An arginine on one of the target's helices presents its positive charge beside a stretch of largely nonpolar surface. The target is a DUF2508 family protein from Ligilactobacillus saerimneri, possibly just one domain of it, and the binder is a nanobody. Every structure here is predicted, and every verdict on binding is computed from those structures, not measured.

Target sequence: MTKAGEGTKKEPTAIGSNIKHLQEKYSTKIEDWELIAKAHKLAIDTFDEPRDEFEMKNNAVIVSRYKLALDKIVYYKRLLAEVTDE

Starting nanobody: EVQLQASGGGFVQPGGSLRLSCAASGSISSLGEVGWFRQAPGKEREFVSAIRPSGYPFSYYADSVKGRFTISRDNSKNTVYLQMNSLRAEDTATYYCAPLDPYYDDDYDIYWGQGTQVTVSS

Predicted structure:
Amino acid sequence: MTKAGEGTKKEPTAIGSNIKHLQEKYSTKIEDWELIAKAHKLAIDTFDEPRDEFEMKNNAVIVSRYKLALDKIVYYKRLLAEVTDE
Amino acid sequence: EVQLQASGGGFVQPGGSLRLSCAASGSISSLGEVGWFRQAPGKEREFVSAIRPSGYPFSYYADSVKGRFTISRDNSKNTVYLQMNSLRAEDTATYYCAPLDPYYDDDYDIYWGQGTQVTVSS
Repeated sequence: MTKAGEGTKKEPTAIGSNIKHLQEKYSTKIEDWELIAKAHKLAIDTFDEPRDEFEMKNNAVIVSRYKLALDKIVYYKRLLAEVTDE
Repeated sequence: EVQLQASGGGFVQPGGSLRLSCAASGSISSLGEVGWFRQAPGKEREFVSAIRPSGYPFSYYADSVKGRFTISRDNSKNTVYLQMNSLRAEDTATYYCAPLDPYYDDDYDIYWGQGTQVTVSS
């Protein structure tokens, strides 16, 4: 790692500001998707045996939304790690 | 995109009751699944309750509020309500409502709005 320049005073660069903005964006996305996942997990944990095809399809929609939320959490955690490591 | 507004908060003594309302700001045709969330100072936002437009279970609750809070919807007014009974100091928080129908392959952003303050204190 090479330190450039001599100044003791510096302002955030445009690249540095963009990284911080992305870190905040991705952290917010993770928090929001975790809340969505928790809500759907609670619904899943309360499922009874479906009484008809409509209940079965509605339960499948909730499971699908839960899986989507989990995928989004993983995705944004990866993005956050990438901008933080670089 | 649907933006929901929470209202109806206030100051109440322990054991008291409040009813919160969640309505779309502007004109919309119908609400999908709606959730209530809350955030106390210095704590992370947490899930409280949700109600689906249809299906089973129609509504569900976090353990901390089950038996005390009741979520309902009035489709004629496109409004969801949270009836809070037997309120406790630990229910003190800013309450938010938001759609729980996440989309997409794209960026879905929850609009939390300002929320509505519930303060339970003697």

Numbering runs sequentially along each chain, without an antibody scheme. At the start, the nanobody's Glu33 and Asp101 form salt bridges with that arginine, target Arg65, while its framework covers target Leu35, Ala39, Leu42 and Ala43. Its binding loops are called CDR1, CDR2 and CDR3. Each variant is compared with the parent, the best design up to that point.

## Variant 1

Problem: What happens when CDR3 takes tyrosine 104 to arginine, aspartate 109 to glutamate and isoleucine 110 to tryptophan?

Solution: Computed binding goes down, and the parent stays. Glu109 keeps the salt bridge to target Lys29, and Trp110 still lies against target Asp32 and Ile36. Arg104 grazes target Arg65 instead of Leu68. Nearby, binder Tyr108 loses target Trp33 and Ile36, which may matter, but no single substitution can be blamed.

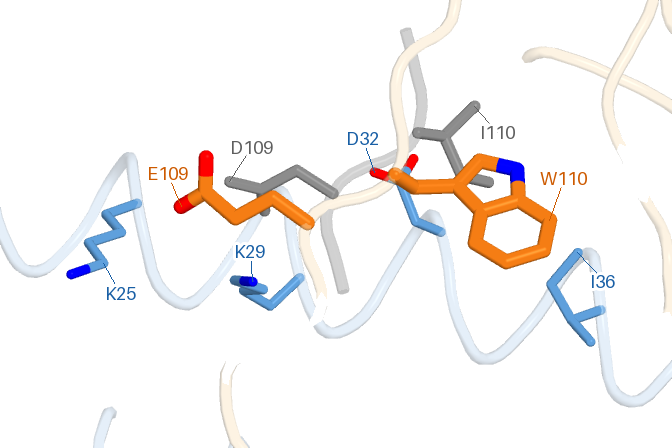
Isoleucine 110 to tryptophan and aspartate 109 to glutamate near target Lys29, Asp32 and Ile36, with old side chains gray, new ones orange and target residues blue. The close-ups each come from a single predicted structure, whose polar contacts are dashed; some don't hold up in repeat predictions, and the text doesn't count them.

## Variant 2

Problem: How does glycine 32 to aspartate, in CDR1, affect the design?

Solution: It is expected to help, and this variant becomes the parent. The glycine had no steady contact, whereas the aspartate forms a salt bridge with target Arg65. Binder Glu33 also gains a hydrogen bond to target His40. The added charge pairing probably outweighs the packing lost by binder Leu100 and Tyr108.

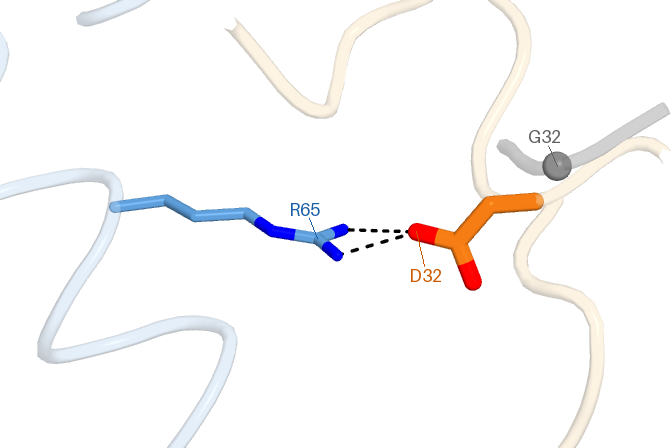
Glycine 32 to aspartate beside target Arg65.

## Variant 3

Problem: What follows from leucine 100 to glutamate in CDR3?

Solution: Computed binding drops sharply, so leucine stays. It lightly touches target Ile36, Ala39, His40 and Arg65, while glutamate packs against Ile36 without finding a salt bridge. Stripping water from a charged group on this mostly nonpolar patch is a likely cost.

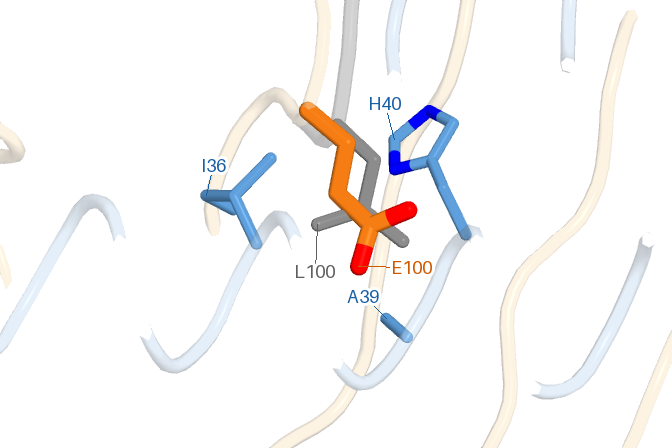
Leucine 100 to glutamate near target Ile36, Ala39 and His40.

## Variant 4

Problem: Does aspartate 101 to valine, also in CDR3, matter?

Solution: Computed binding barely moves, and the parent is kept. In this parent the aspartate only brushes target Arg65, and valine packs against it. The charge at 101 seems dispensable, perhaps because the binder's Asp32 and Glu33 already pair with that arginine.

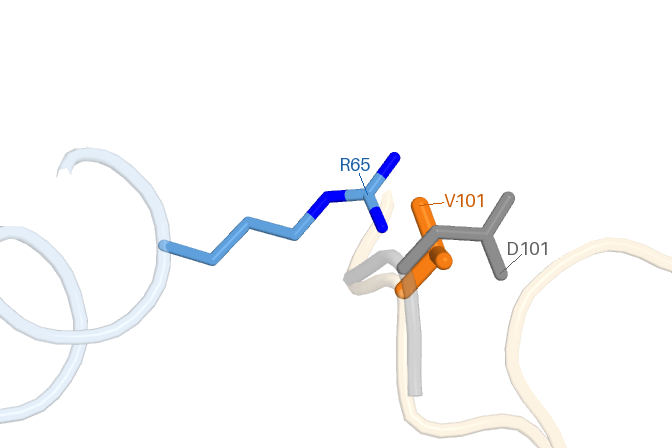
Aspartate 101 to valine beside target Arg65.

## Variant 5

Problem: What comes of glutamate 33 to arginine in CDR1, arginine 52 to serine in CDR2 and aspartate 101 to glycine in CDR3?

Solution: Computed binding goes up, and all three carry forward. Arg33 gives up the glutamate's bonds to target His40 and Arg65 and packs on Ile62. Ser52 only grazes target Asn58, losing the arginine's hydrogen bond and packing, and Gly101 stays marginal at target Arg65. The nanobody repositions, bringing its Phe58 onto target Phe54, Glu55 and Asn58. That new fit may explain the gain, though the credit belongs to the set.

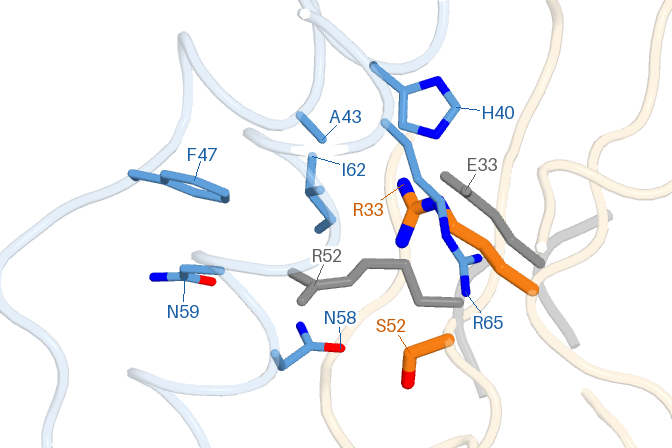
Glutamate 33 to arginine and arginine 52 to serine near target His40, Asn58, Ile62 and Arg65.

## Variant 6

Problem: How does CDR3 respond to leucine 100 to isoleucine, tyrosine 108 to phenylalanine and aspartate 109 to arginine?

Solution: The set is expected to hurt badly and is dropped. Leu100 packed on target Ala39 and His40, with a backbone hydrogen bond to Arg65; isoleucine meets Ile36 instead. Phe108 keeps the tyrosine's contacts, but Arg109 loses the salt bridge to target Lys29, a like charge. The pose moves, and binder Tyr103 leaves target Trp33 and Ile36. Any of these losses could contribute.

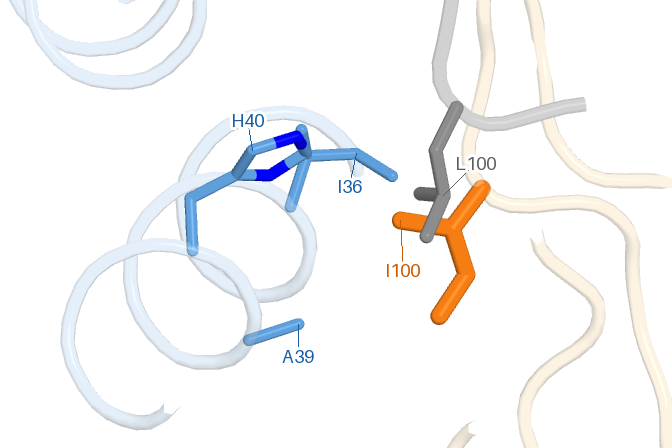
Leucine 100 to isoleucine near target Ile36, Ala39 and His40.

## Variant 7

Problem: What is the effect of isoleucine 110 to valine in CDR3?

Solution: Computed binding holds about level, and the parent remains. The shorter valine still rests on target Asp32 but no longer reaches Ile36, suggesting that this extra reach adds little.

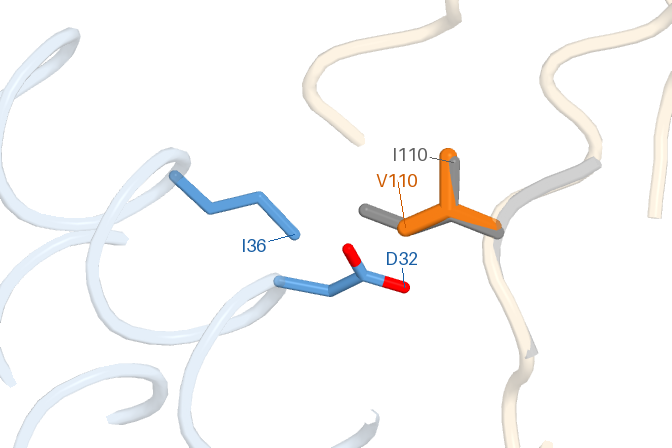
Isoleucine 110 to valine beside target Asp32 and Ile36.

## Variant 8

Problem: How does arginine 33 to glutamine, in CDR1, fare?

Solution: It is expected to hurt, so arginine stays. Glutamine trades packing on target Ile62 for hydrogen bonds to His40 and Arg65. Binder Leu100 switches its backbone hydrogen bond from target Arg65 to His40, and binder Tyr103 loses target Ile36. In this setting, the new polar bonds apparently fail to repay the lost packing.

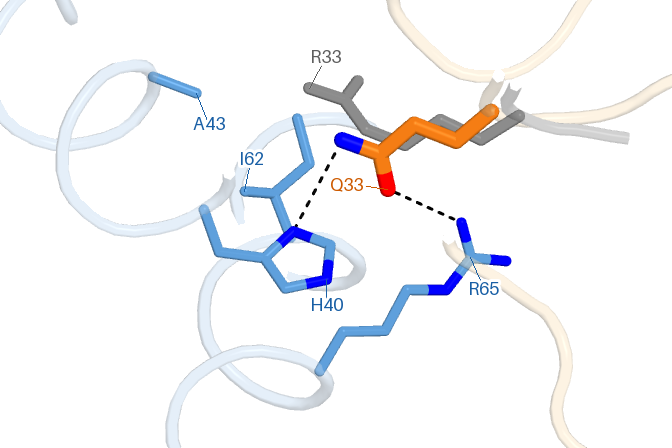
Arginine 33 to glutamine among target His40, Ala43, Ile62 and Arg65.

## Variant 9

Problem: What does glycine 101 to tyrosine do in CDR3?

Solution: Computed binding falls steeply, and glycine is retained. The new ring packs on target Arg65, which glycine barely reached, but binder Tyr103 comes off target Trp33, Ile36 and Arg65. A new salt bridge from binder Asp106 to target Lys72 does not rescue it. Since valine was tolerated in an earlier parent, the likely trouble is a large ring displacing Tyr103.

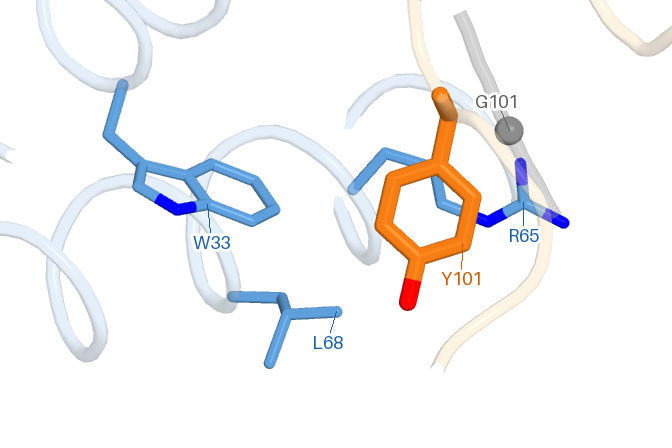
Glycine 101 to tyrosine near target Trp33, Arg65 and Leu68.

## Variant 10

Problem: What results from leucine 100 to tyrosine, aspartate 106 to glycine and isoleucine 110 to lysine, all in CDR3?

Solution: Together they are expected to hurt greatly, and none is kept. Tyr100 still packs on target Ala39 and His40, and Gly106 moves its backbone hydrogen bond from target Lys72 to Lys29. Lys110 loses the isoleucine's hold on target Asp32 and Ile36. As the nanobody shifts, its Phe47 leaves target Leu42 and its Tyr103 leaves target Trp33 and Ile36, so lost nonpolar packing is a plausible cause.

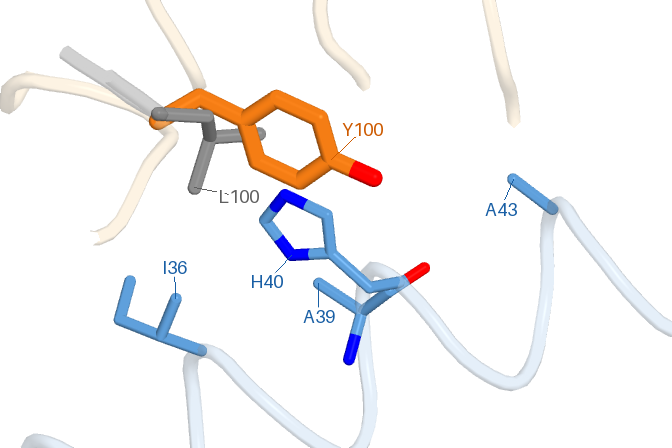
Leucine 100 to tyrosine near target Ile36, Ala39, His40 and Ala43.

## Variant 11

Problem: Suppose CDR3 takes glycine 101 to methionine, aspartate 106 to asparagine and aspartate 107 to asparagine. What changes?

Solution: Computed binding goes far down, leaving the parent in place. Met101 packs on target Arg65, but the asparagines lose the aspartates' backbone hydrogen bonds to target Lys72 and Lys29, and the pose shifts. Removing negative charge near these lysines may be costly, as may added bulk at 101.

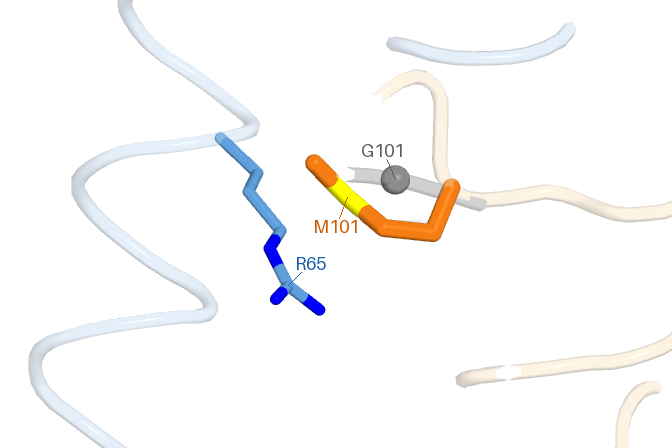
Glycine 101 to methionine beside target Arg65.

## Variant 12

Problem: What about phenylalanine 58 to leucine in CDR2, with leucine 100 to threonine and tyrosine 108 to tryptophan in CDR3?

Solution: A large fall in computed binding rules this variant out. Leu58 keeps target Glu55 and Asn58 but loses Phe54. Thr100 meets target Ile36 instead of Ala39 and His40, while Trp108 preserves the tyrosine's contacts. Binder Tyr103 again leaves target Trp33, Ile36 and Arg65, which may account for part of the fall.

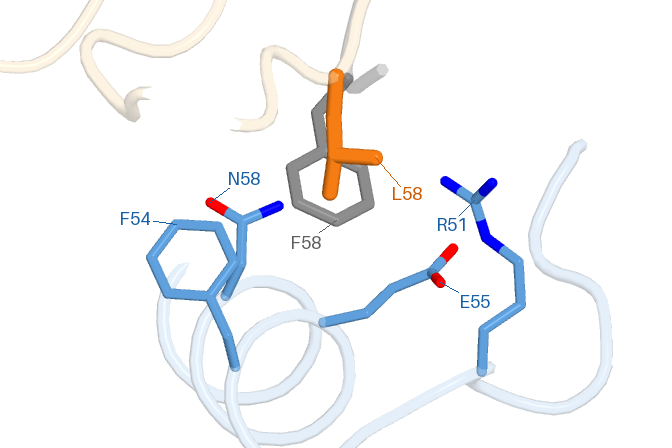
Phenylalanine 58 to leucine near target Arg51, Phe54, Glu55 and Asn58.

## Variant 13

Problem: How do serine 54 to aspartate in CDR2, and glycine 101 to asparagine and tyrosine 108 to leucine in CDR3, play out?

Solution: They are expected to hurt considerably and are discarded. Binder position 54 has no steady contact either way, Asn101 only skims target Arg65, and Leu108 keeps target Lys29 and Trp33 while adding Asp32. These local contacts do not explain the result. Farther off, binder Phe58 loses target Phe54 and Asn58, and binder Tyr60 loses target Ile62.

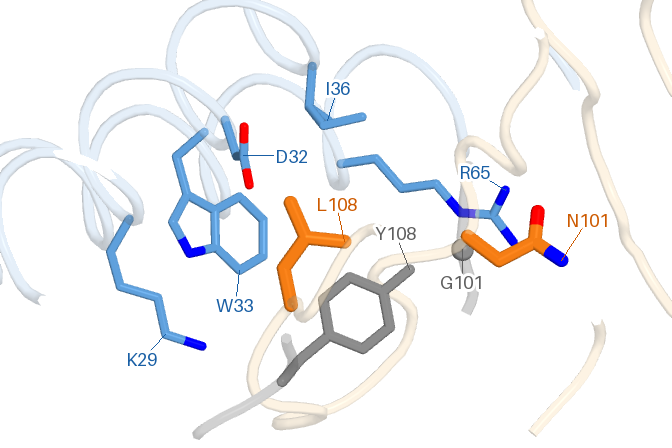
Tyrosine 108 to leucine and glycine 101 to asparagine near target Lys29, Asp32, Trp33 and Arg65.

## Variant 14

Problem: What follows from aspartate 32 to asparagine in CDR1, plus aspartate 106 to glutamate and tyrosine 108 to asparagine in CDR3?

Solution: Computed binding drops a long way, so the parent stands. Neutral Asn32 loses the salt bridge to target Arg65, and Asn108 loses the packing on target Trp33 and the backbone bond to Lys29. Glu106 gains a salt bridge to target Lys72 in a shifted pose. The result fits variant 2's case for aspartate at 32, without isolating it.

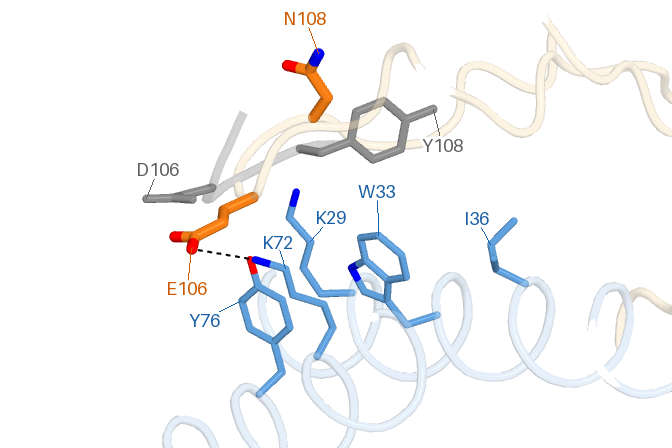
Aspartate 106 to glutamate and tyrosine 108 to asparagine near target Lys29, Trp33 and Lys72.

## Variant 15

Problem: What is the effect of serine 54 to asparagine in CDR2, with proline 102 to aspartate and tyrosine 103 to asparagine in CDR3?

Solution: Computed binding goes down, and the set is left behind. Asn54 makes no steady contact, and Asp102, like the proline, barely reaches target Arg65. Tyr103 spanned target Trp33, Ile36, Arg65 and Leu68, and the small, polar asparagine holds none of them. That is a likely cost, although binder Asp32 also loses its salt bridge.

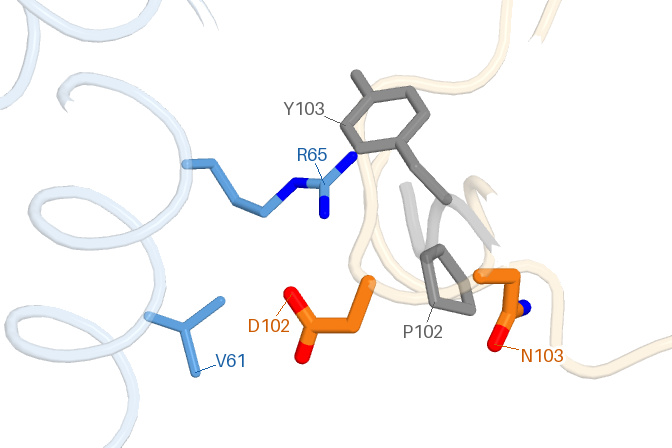
Tyrosine 103 to asparagine and proline 102 to aspartate near target Val61 and Arg65, with the old binder laid onto the new pose.

## Variant 16

Problem: How does the design take serine 52 to lysine in CDR2, with glycine 101 to proline and proline 102 to isoleucine in CDR3?

Solution: The combination is expected to hurt severely and is not adopted. Lys52 and Ile102 remain marginal, at target Asn58 and Arg65 respectively. Pro101 gains packing on target Trp33 and Ile36, but binder Tyr103 loses Trp33 and binder Leu100 loses its backbone bond to Arg65. Moving a rigid proline may reshape the loop unfavorably.

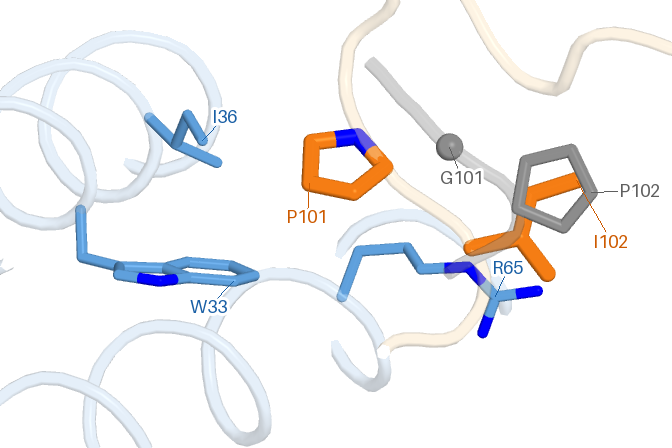
Glycine 101 to proline and proline 102 to isoleucine near target Trp33, Ile36 and Arg65.

## Variant 17

Problem: What does aspartate 109 to glutamate, in CDR3, do alone?

Solution: Computed binding is essentially unchanged, and aspartate stays. Glutamate packs against target Lys29 instead of forming the salt bridge. It keeps a negative charge near the lysine, which may be enough.

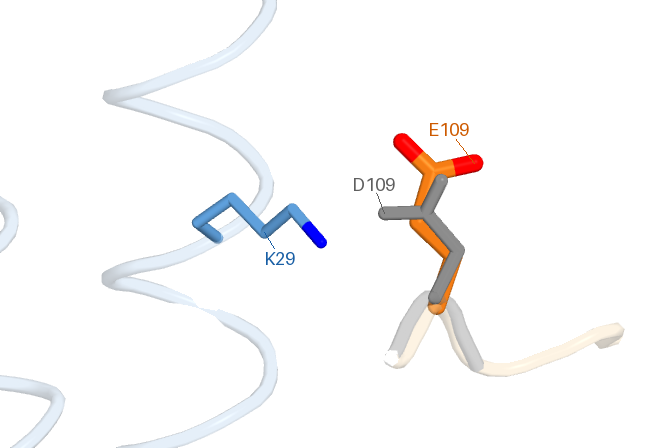
Aspartate 109 to glutamate beside target Lys29.

## Variant 18

Problem: What comes of arginine 33 to glutamine in CDR1, proline 53 to threonine in CDR2 and isoleucine 110 to valine in CDR3?

Solution: The set is expected to help and becomes the parent. Gln33 only grazes target His40 and Ile62, position 53 has no steady contact before or after, and Val110 keeps target Asp32 but not Ile36. Binder Phe58 moves onto target Ile62, Tyr56 packs on target Glu55, and Tyr60 hydrogen bonds to the backbone of target Ala39. Alone, the glutamine lowered computed binding and the valine was neutral. Replacing the proline may let CDR2 settle differently, but that substitution is never tested alone.

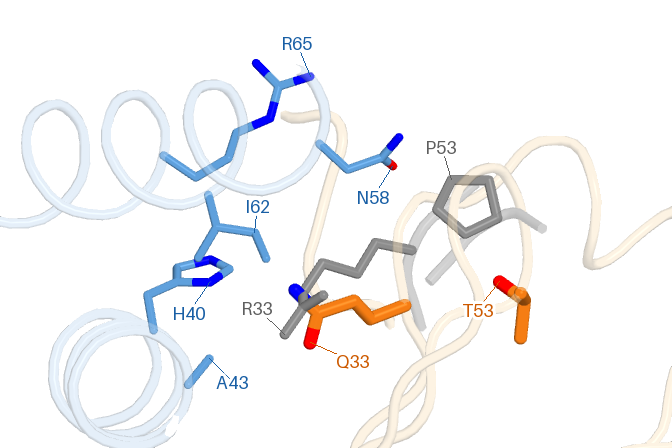
Arginine 33 to glutamine and proline 53 to threonine near target His40, Asn58, Ile62 and Arg65.

## What the predictions favor

Variant 18 is the best design overall, with a confidently predicted interface and computed binding far above the start. It carries the new residues Asp32, Gln33, Ser52, Thr53, Gly101 and Val110.

Final nanobody: EVQLQASGGGFVQPGGSLRLSCAASGSISSLDQVGWFRQAPGKEREFVSAISTSGYPFSYYADSVKGRFTISRDNSKNTVYLQMNSLRAEDTATYYCAPLGPYYDDDYDVYWGQGTQVTVSS

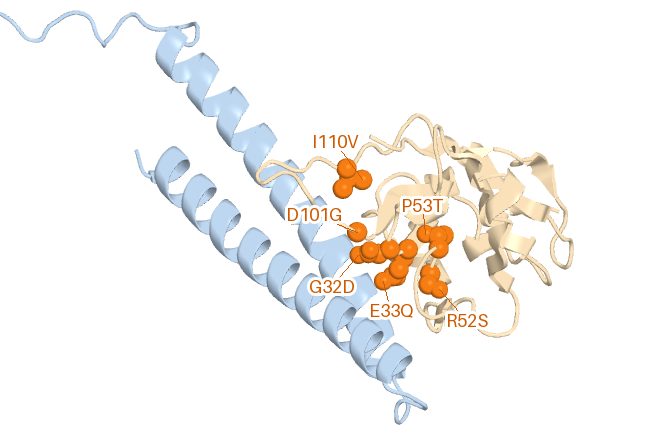
The whole final complex, with the target pale blue, the binder pale orange and side chains that differ from the start as orange spheres.

The predictions favor a binder that covers the target's nonpolar helical surface and places acids by its basic residues. The clearest single gain is aspartate at binder position 32, paired with target Arg65. Acids at 107 and 109 meet target Lys29, and glutamate also serves at 109.

For packing, the models favor leucine at 100 against target Ile36 and Ala39, and tyrosine at 103 across target Trp33, Ile36, Arg65 and Leu68. Tyr108 also rests on target Trp33, and either valine or isoleucine suits 110. Binder Tyr56 and Phe58 cover target Phe54, Glu55 and Ile62, while framework Phe37, Arg45, Phe47, Tyr60 and Trp112 cover target Leu35, Ala39, Leu42 and Ala43.

The predictions argue against glutamate at 100, a large ring at 101 and, less directly, anything that dislodges Tyr103 or strips the acids facing the target's arginine and lysines. Position 33 depends on its neighbors, so a substitution there is best judged in combination.